User: The target is a YHS domain-containing protein from Prochlorothrix hollandica: MTSETTSETTSETTSETTTETTLAAEADRPPAYFTTPAGVAIDGTDAVAYFTEGKPRAGSPEFSYDWQGATWQFSSADHRDRFQANPEAYAPQYGGYCAWAVSQGYKAPTDPTAWSIVEGKLYLNYDRRIQQRWEKDIPGFIALANDLWTQVMEMEVP

The starting design is an 85-residue minibinder: NIKKELEKLFKELEDEEDSIDFIIKMHEALEYLVGLNLSVDEKYEILKKGLKKASPKNRKIFMKEIKTPEDLKDVLDVLKERLKQ

In silico complex, binder last:
Amino acid sequence: MTSETTSETTSETTSETTTETTLAAEADRPPAYFTTPAGVAIDGTDAVAYFTEGKPRAGSPEFSYDWQGATWQFSSADHRDRFQANPEAYAPQYGGYCAWAVSQGYKAPTDPTAWSIVEGKLYLNYDRRIQQRWEKDIPGFIALANDLWTQVMEMEVP
Amino acid sequence: NIKKELEKLFKELEDEEDSIDFIIKMHEALEYLVGLNLSVDEKYEILKKGLKKASPKNRKIFMKEIKTPEDLKDVLDVLKERLKQ
Repeated sequence: MTSETTSETTSETTSETTTETTLAAEADRPPAYFTTPAGVAIDGTDAVAYFTEGKPRAGSPEFSYDWQGATWQFSSADHRDRFQANPEAYAPQYGGYCAWAVSQGYKAPTDPTAWSIVEGKLYLNYDRRIQQRWEKDIPGFIALANDLWTQVMEMEVP
Repeated sequence: NIKKELEKLFKELEDEEDSIDFIIKMHEALEYLVGLNLSVDEKYEILKKGLKKASPKNRKIFMKEIKTPEDLKDVLDVLKERLKQ
């Protein structure tokens, strides 16, 4: 099954019909994840380290994995291997864009140090100031962002 | 000009019943506010005036995050950085 984030298949169409239509549309789809101009996800920050070490840690090109149109970098081979085995367990929600901004209907970049793990999921925010706004109603902002993400994920990045 | 585009968007927002579409259109209005050479307080008054005829439900959802001019400044700062990318 394709993940909740994106899928060429849909439950409402047959697989062969969906495949033909989807191929033409994917050429214009926005990036699945927030990246540097070089295509490196979340400023090269080790997504696994948030869970194992409770803090952001810089990744290295030496330990990398290409996934969902982005290059993910890790601080160790162990972290890269963990991500490769189950990327959805570690990848940030909302494509690594600002969780607060998505709840407001748009994409914005994130600061690796403005992070939160809530119920086993990684959320990033624009900076500490925006993270503090988000923290005032985490369940409410998550619920709203979940409702909006279907539309926001399809928006072009300026 | 920017002020005319804002007036158009506020008119569209008066009749918008879907909360998701309302939020997305409000994002466009906020981008226009970034472009105005006015103080944050003046922009806040424009926003309040423009939303006066929006449905109470949609106005409440939006104004939950922008209760003061300082709140608006935070929102516009994020939008300015997004637009620079």

Where do they meet?

Expert: Binder helices 2, 4 and 5 cover a site containing aromatic Trp100, Tyr106 and Tyr126, basic Arg129 and Arg133, and hydrophobic Leu144 and Leu148. Here, residues numbered 100 or above are the target's, and lower numbers are the binder's. All structures and binding changes are computed predictions, not laboratory measurements.

User: In helix 2, Ile20 touches Asp147 and Leu148, and Ile23 touches Gln104, Leu144 and Leu148. Helix 5's Val75 rests on Trp100. Would Ile20→Ser + Ile23→Arg + Val75→Ile bind less well than the start?

Expert: Yes, it is predicted to bind less well. Its placement is uncertain, so no replacement can be singled out.

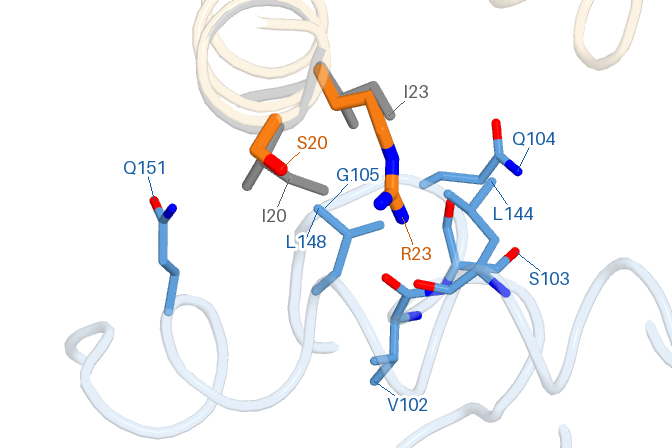
Ile23→Arg and Ile20→Ser overlaid on the earlier pose near Gln104 and Leu148, with old side chains gray, new ones orange and target residues blue. Here and below, any dashes link polar atoms that lie close in one sampled model; some don't hold up in repeat predictions, and the text doesn't count them.

User: Consider Ile23→Arg + Ile61→Lys, where helix 4's Ile61 has no steady contact. Does it raise, lower or preserve binding?

Expert: It lowers predicted binding sharply, leaving no reliable pose to explain why.

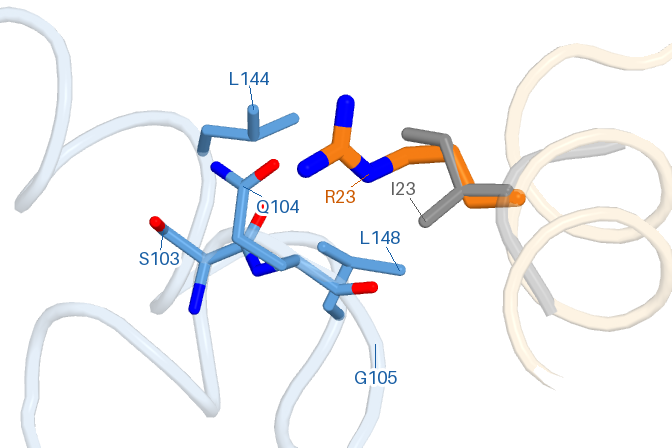
Ile23→Arg overlaid on the earlier pose near Gln104 and Leu144.

User: Ile24 lies against Gln151 and Met155. What is the expected affinity change for Ile20→Ser + Ile23→Arg + Ile24→Met?

Expert: An expected decrease. Neighbouring helix 2 contacts change together, and the resulting arrangement is unclear.

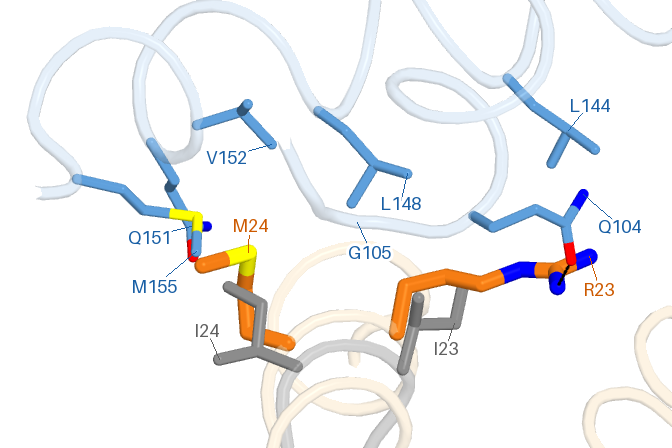
Ile23→Arg and Ile24→Met near Gln104, Gln151 and Met155.

User: Helix 4's Glu65 hydrogen-bonds to Trp100, pairs with Arg133 and touches Gln104 and Phe141. In helix 5, Asp74 salt-bridges Arg129 and Arg133, and Leu79 touches Tyr106. What does Glu65→Ile + Asp74→Gln + Leu79→Met do to the complex's strength?

Expert: It weakens the modelled complex. The pose is doubtful, but removing acids that face arginines plausibly contributes.

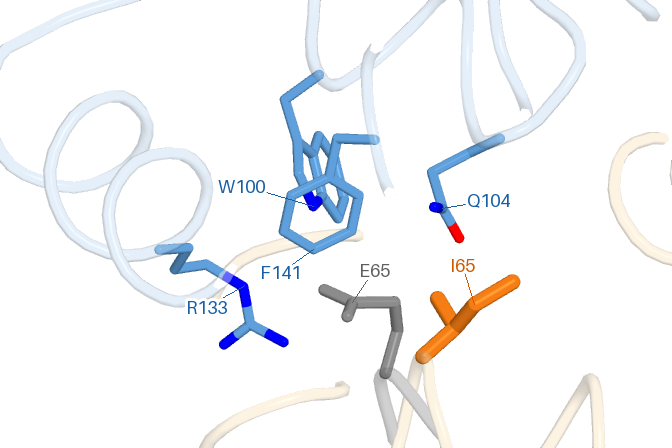
Glu65→Ile overlaid on the earlier pose near Trp100 and Arg133.

User: Neither loop residue Asp18 nor Ile61 steadily touches the target. Is Asp18→Asn + Ile61→Lys enhancing, neutral or detrimental?

Expert: Detrimental to predicted affinity, with no dependable pose. The contacts don't explain it.

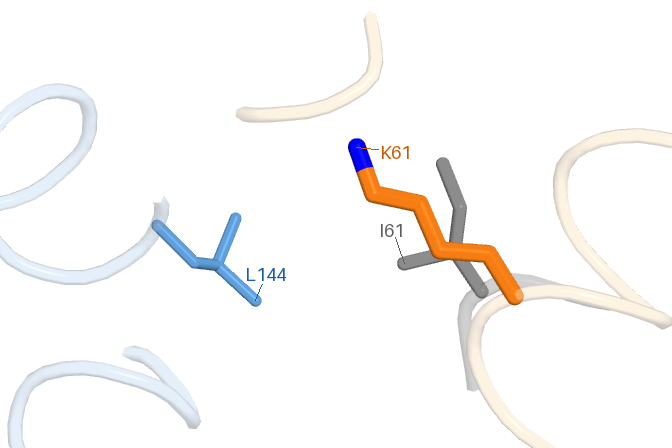
Ile61→Lys overlaid on the earlier pose near Leu144.

User: Helix 1's Leu6 lacks steady target contact, while Val75 meets Trp100. Leu6→Ile + Val75→Ile: gain, loss or wash?

Expert: A predicted loss. Both replacements are conservative, yet the binder's position becomes uncertain, for no evident reason.

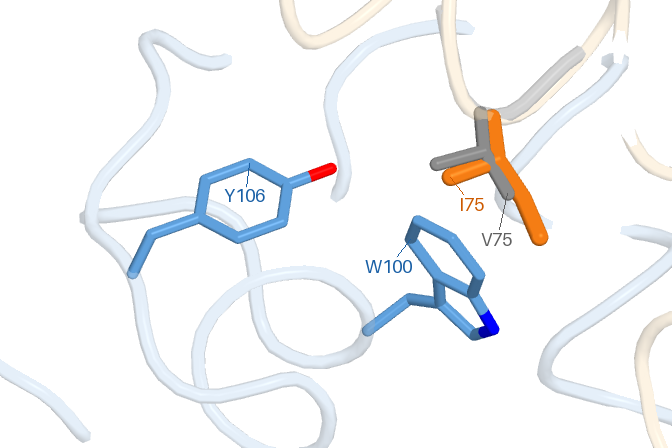
Val75→Ile near Trp100 and Tyr106.

User: Asp74 pairs with the target's arginines. Helix 5's Arg82 hydrogen-bonds to Lys107's backbone and touches Pro158, while terminal Gln85 grazes Pro109 and Pro158. Would Asp74→Thr + Arg82→Lys + Gln85→Asn bind less well?

Expert: Yes, less well in the prediction, and without a trustworthy pose. Threonine cannot form salt bridges, which may matter. The start remains the best design so far.

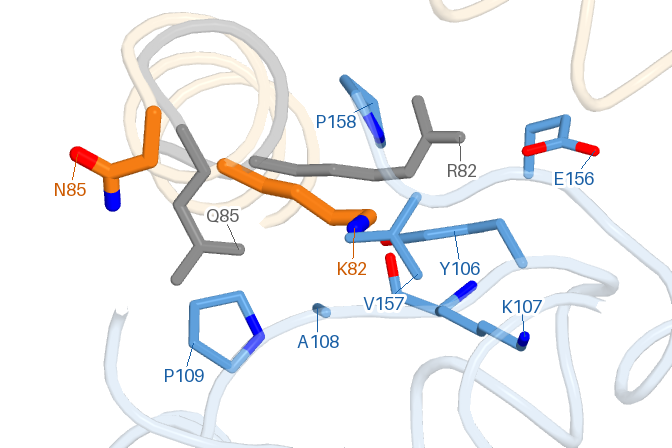
Arg82→Lys and Gln85→Asn overlaid on the earlier pose near Lys107 and Pro158.

User: Consider Lys43→Ile + Ile61→Lys, in helices 3 and 4, neither with a steady contact. Does binding rise, fall or hold?

Expert: Predicted binding rises, making this the best design so far. Ile43 makes no steady contact, Lys61 brushes Leu144, and Val78 now reaches Trp100. Since Lys61 also appears in poorer designs, Ile43 or the pairing may matter, perhaps through the binder's own fold.

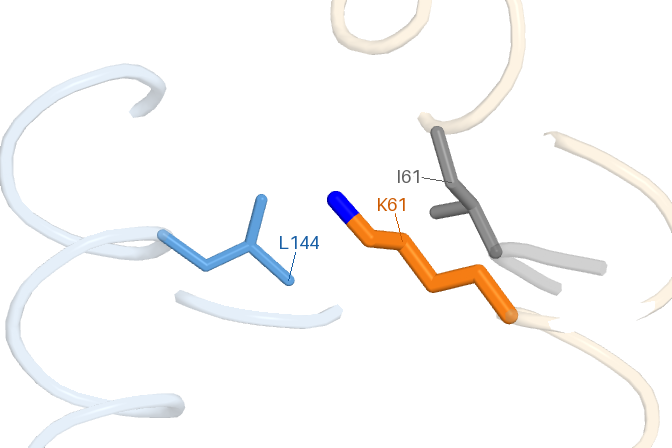
Ile61→Lys near Leu144.

User: Glu65 still engages Trp100, Arg133 and Phe141, and Leu79 meets Tyr106. What affinity change is expected from Glu65→Ala + Leu79→Gln?

Expert: A large predicted decrease, with no settled pose. Alanine probably offers too little contact, and polar glutamine may suit the tyrosine ring poorly.

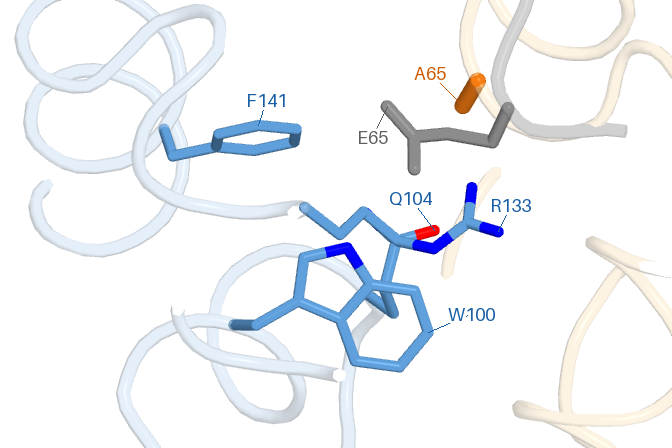
Glu65→Ala overlaid on the earlier pose near Trp100 and Arg133.

User: Along helix 5, Asp74 pairs with Arg129 and Arg133, Val78 nestles among Trp100, Tyr106, Tyr126 and Ile130, and Glu81 touches Tyr126. What does Asp74→Gly + Val78→Leu + Glu81→Gln do to the complex?

Expert: It greatly weakens the modelled complex and leaves the pose unresolved. Glycine removes a charge and may loosen the helix, while leucine could crowd the aromatic pocket.

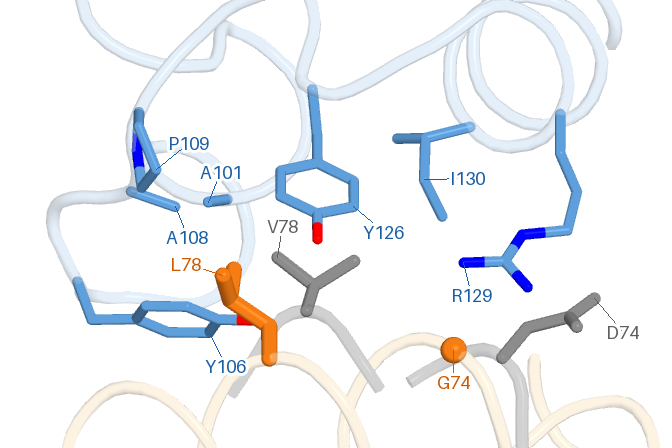
Val78→Leu and Asp74→Gly overlaid on the earlier pose near Tyr106, Tyr126 and Arg129.

User: Helix 2's His27, Leu79 and Arg82 all touch Tyr106, and Arg82 hydrogen-bonds to the backbones of Lys107 and Glu156. Classify His27→Tyr + Leu79→Glu + Arg82→Tyr: enhancing, neutral or detrimental?

Expert: Detrimental, as computed. Tyr27 keeps Tyr106, but Glu79 only skims it. Tyr82 reaches Ala108 and Pro109, retaining the Glu156 bond but not the Lys107 bond, and Val78 leaves Trp100. Poorer coverage of Tyr106 may be responsible.

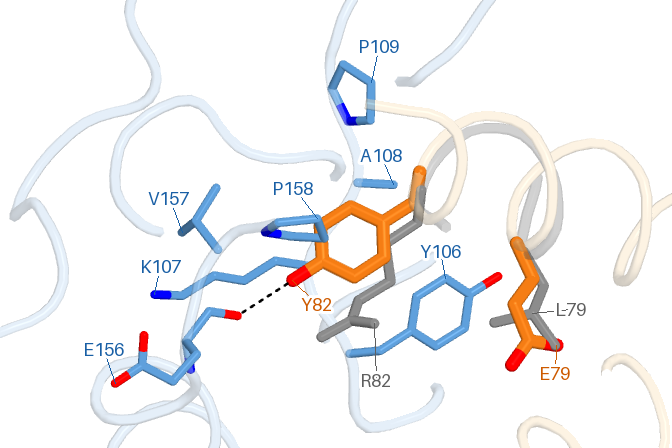
Arg82→Tyr and Leu79→Glu near Tyr106, Lys107 and Pro109.

User: Ile20 still touches Asp147 and Leu148, and Ile23 touches Gln104, Leu144 and Leu148. Quick check on Ile20→Ser + Ile23→Arg: gain, loss or wash?

Expert: A large predicted gain, giving a new best design so far. Ser20 hydrogen-bonds to Asp147 and still touches Leu148. Arg23 hydrogen-bonds to Gln104 and lies along Leu144. Ile24 gains Gly105, while Glu65 loses its Arg133 salt bridge.

These side chains seem to satisfy polar groups while preserving packing. The pair fared poorly earlier, with other companions and without Ile43 and Lys61, so its benefit apparently depends on context.

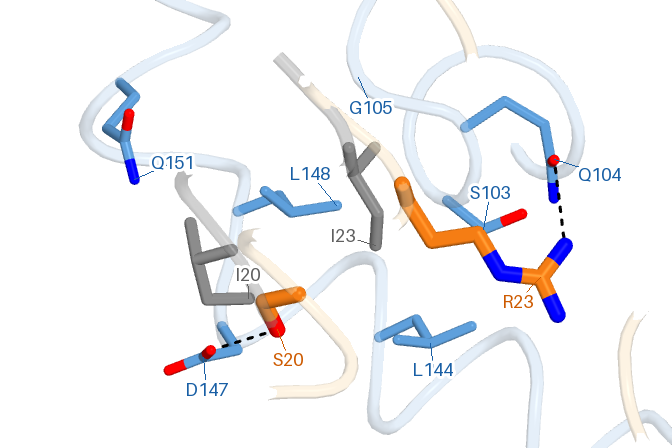
Ile23→Arg and Ile20→Ser near Gln104, Leu144, Asp147 and Leu148.

User: Ser20 now bonds to Asp147, and Arg82 to Lys107's backbone. Would Ser20→Ile + Arg82→Glu bind less well than the best design so far?

Expert: Yes, predicted binding is far poorer and the pose unreliable. Neither new side chain can donate a hydrogen bond, a possible cause.

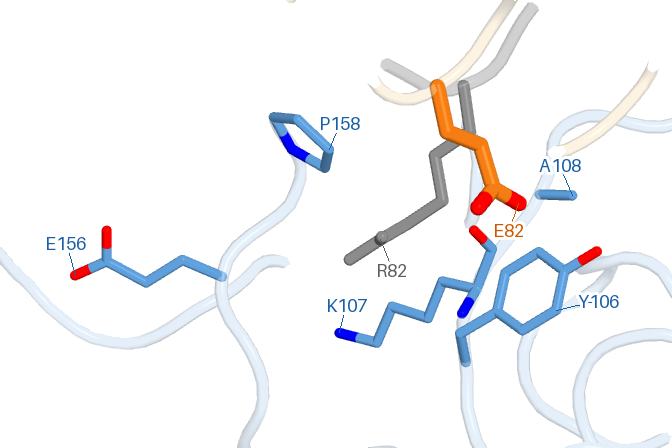
Arg82→Glu overlaid on the earlier pose near Lys107 and Pro158.

User: Arg23 holds Gln104 and Leu144, while helix 5's Asp77 salt-bridges Arg129. Does Arg23→Leu + Asp77→Tyr raise, lower or preserve binding?

Expert: It lowers predicted binding greatly. Leu23 touches only Leu148, which Ser20 and Ile24 both leave. Tyr77 spreads over Tyr126, Arg129 and Ile130 and hydrogen-bonds to Asp127. That added packing apparently cannot offset the lost salt bridge and helix 2 contacts.

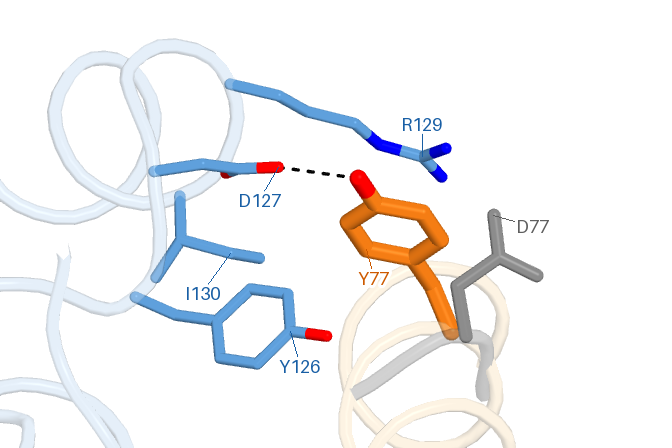
Asp77→Tyr near Tyr126, Asp127 and Arg129.

User: Val75 rests on Trp100, while Leu36 in helix 2 and Leu83 in helix 5 lack steady contacts. What affinity change is expected for Leu36→Ile + Val75→Ile + Leu83→Lys?

Expert: A predicted increase, so this becomes the best design so far. Ile75 touches both Trp100 and Arg133, and Glu81 gains a hydrogen bond to Tyr126, although Asp71 loses its Arg133 salt bridge and Val78 leaves Trp100. Ile36 and Lys83 make no steady contact. Isoleucine's extra carbon may fill space here, but it also appears in poorer designs and cannot take sole credit.

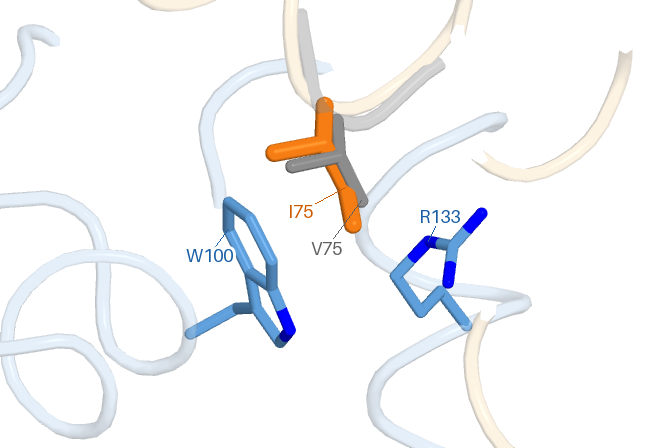
Val75→Ile near Trp100 and Arg133.

User: Glu65 has a backbone hydrogen bond with Arg133 and touches Phe141, Asp77 pairs with Arg129, and Val78 meets Tyr106, Tyr126 and Ile130. What does Glu65→Pro + Asp77→Leu + Val78→Leu do to the complex?

Expert: It weakens the modelled complex severely, with no credible pose. Proline may distort helix 4, and the leucines remove a charge and possibly overfill the pocket.

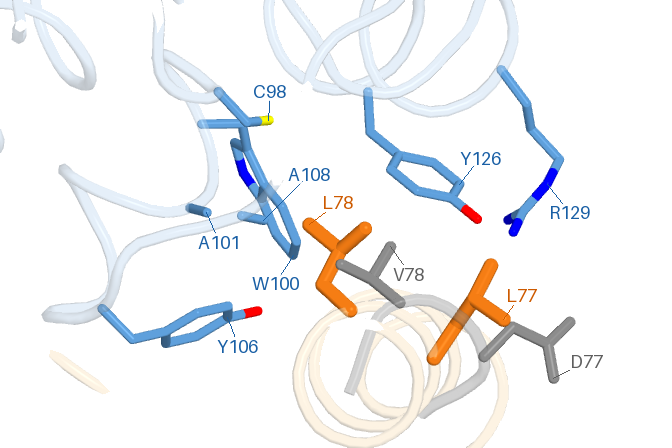
Val78→Leu and Asp77→Leu near Tyr106, Tyr126 and Arg129.

User: Arg23 bonds to Gln104, while Asp74 touches Arg129 and salt-bridges Arg133. Is Arg23→Lys + Asp74→Glu enhancing, neutral or detrimental?

Expert: Strongly detrimental to predicted affinity, with placement uncertain. Both charges are preserved, so length or shape probably matters at one position or both.

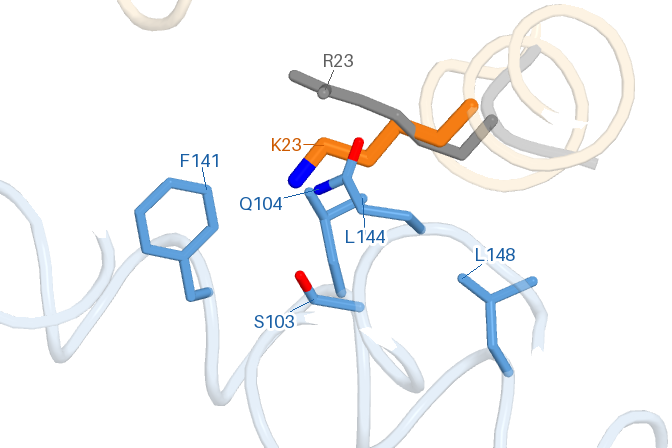
Arg23→Lys overlaid on the earlier pose near Gln104 and Leu144.

User: His27 touches Tyr106, Asp77 pairs with Arg129, and Arg82 engages Tyr106, Lys107 and Pro158. His27→Gln + Asp77→Ala + Arg82→Tyr: gain, loss or wash?

Expert: A large predicted loss. Gln27 keeps Tyr106, Ala77 has no steady partner, and Tyr82 lies on Ala108, Pro109 and Pro158 without bonding to Lys107. Ser20's Asp147 bond also disappears. Asp71 regains its Arg133 salt bridge, but the lost polar links probably outweigh it.

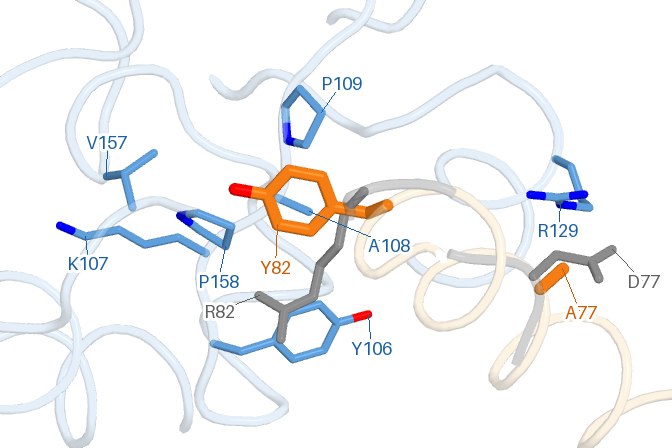
Arg82→Tyr and Asp77→Ala near Lys107, Pro109 and Arg129.

User: Which design is best overall?

Expert: The one carrying Ile20→Ser + Ile23→Arg + Leu36→Ile + Lys43→Ile + Ile61→Lys + Val75→Ile + Leu83→Lys. It is predicted to bind far better than the start, with a confidently modelled interface: NIKKELEKLFKELEDEEDSSDFRIKMHEALEYLVGINLSVDEIYEILKKGLKKASPKNRKKFMKEIKTPEDLKDILDVLKERKKQ

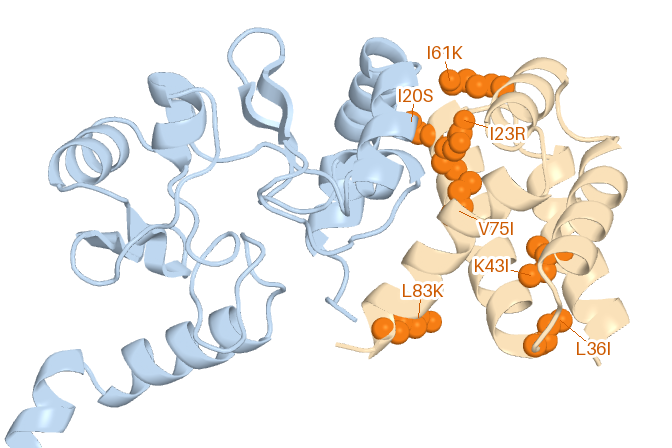
The final complex, with the target pale blue, the binder pale orange and side chains differing from the start as orange spheres.

User: What does this target want from a binder?

Expert: The predictions favor a hydrophobic centre ringed by polar partners. Ile75, Val78 and Leu79 cover Trp100, Tyr106 and Tyr126, with His27 also on Tyr106. Acidic Asp74, Asp77 and Glu81 answer Arg129 and Arg133. Glu65 meets Arg133 and Phe141, Lys61 pairs with Asp137, and Arg82 bonds to Lys107's backbone. On helix 2, in this background, small polar Ser20 suits Asp147, long Arg23 suits Gln104, and hydrophobic Ile24 covers Leu148.

They disfavor designs that replace Glu65, Asp74, Asp77 or Arg82, enlarge Val78, or make Leu79 polar. Because replacements always come in groups, these preferences are inferences, and even positions without target contact may change the outcome.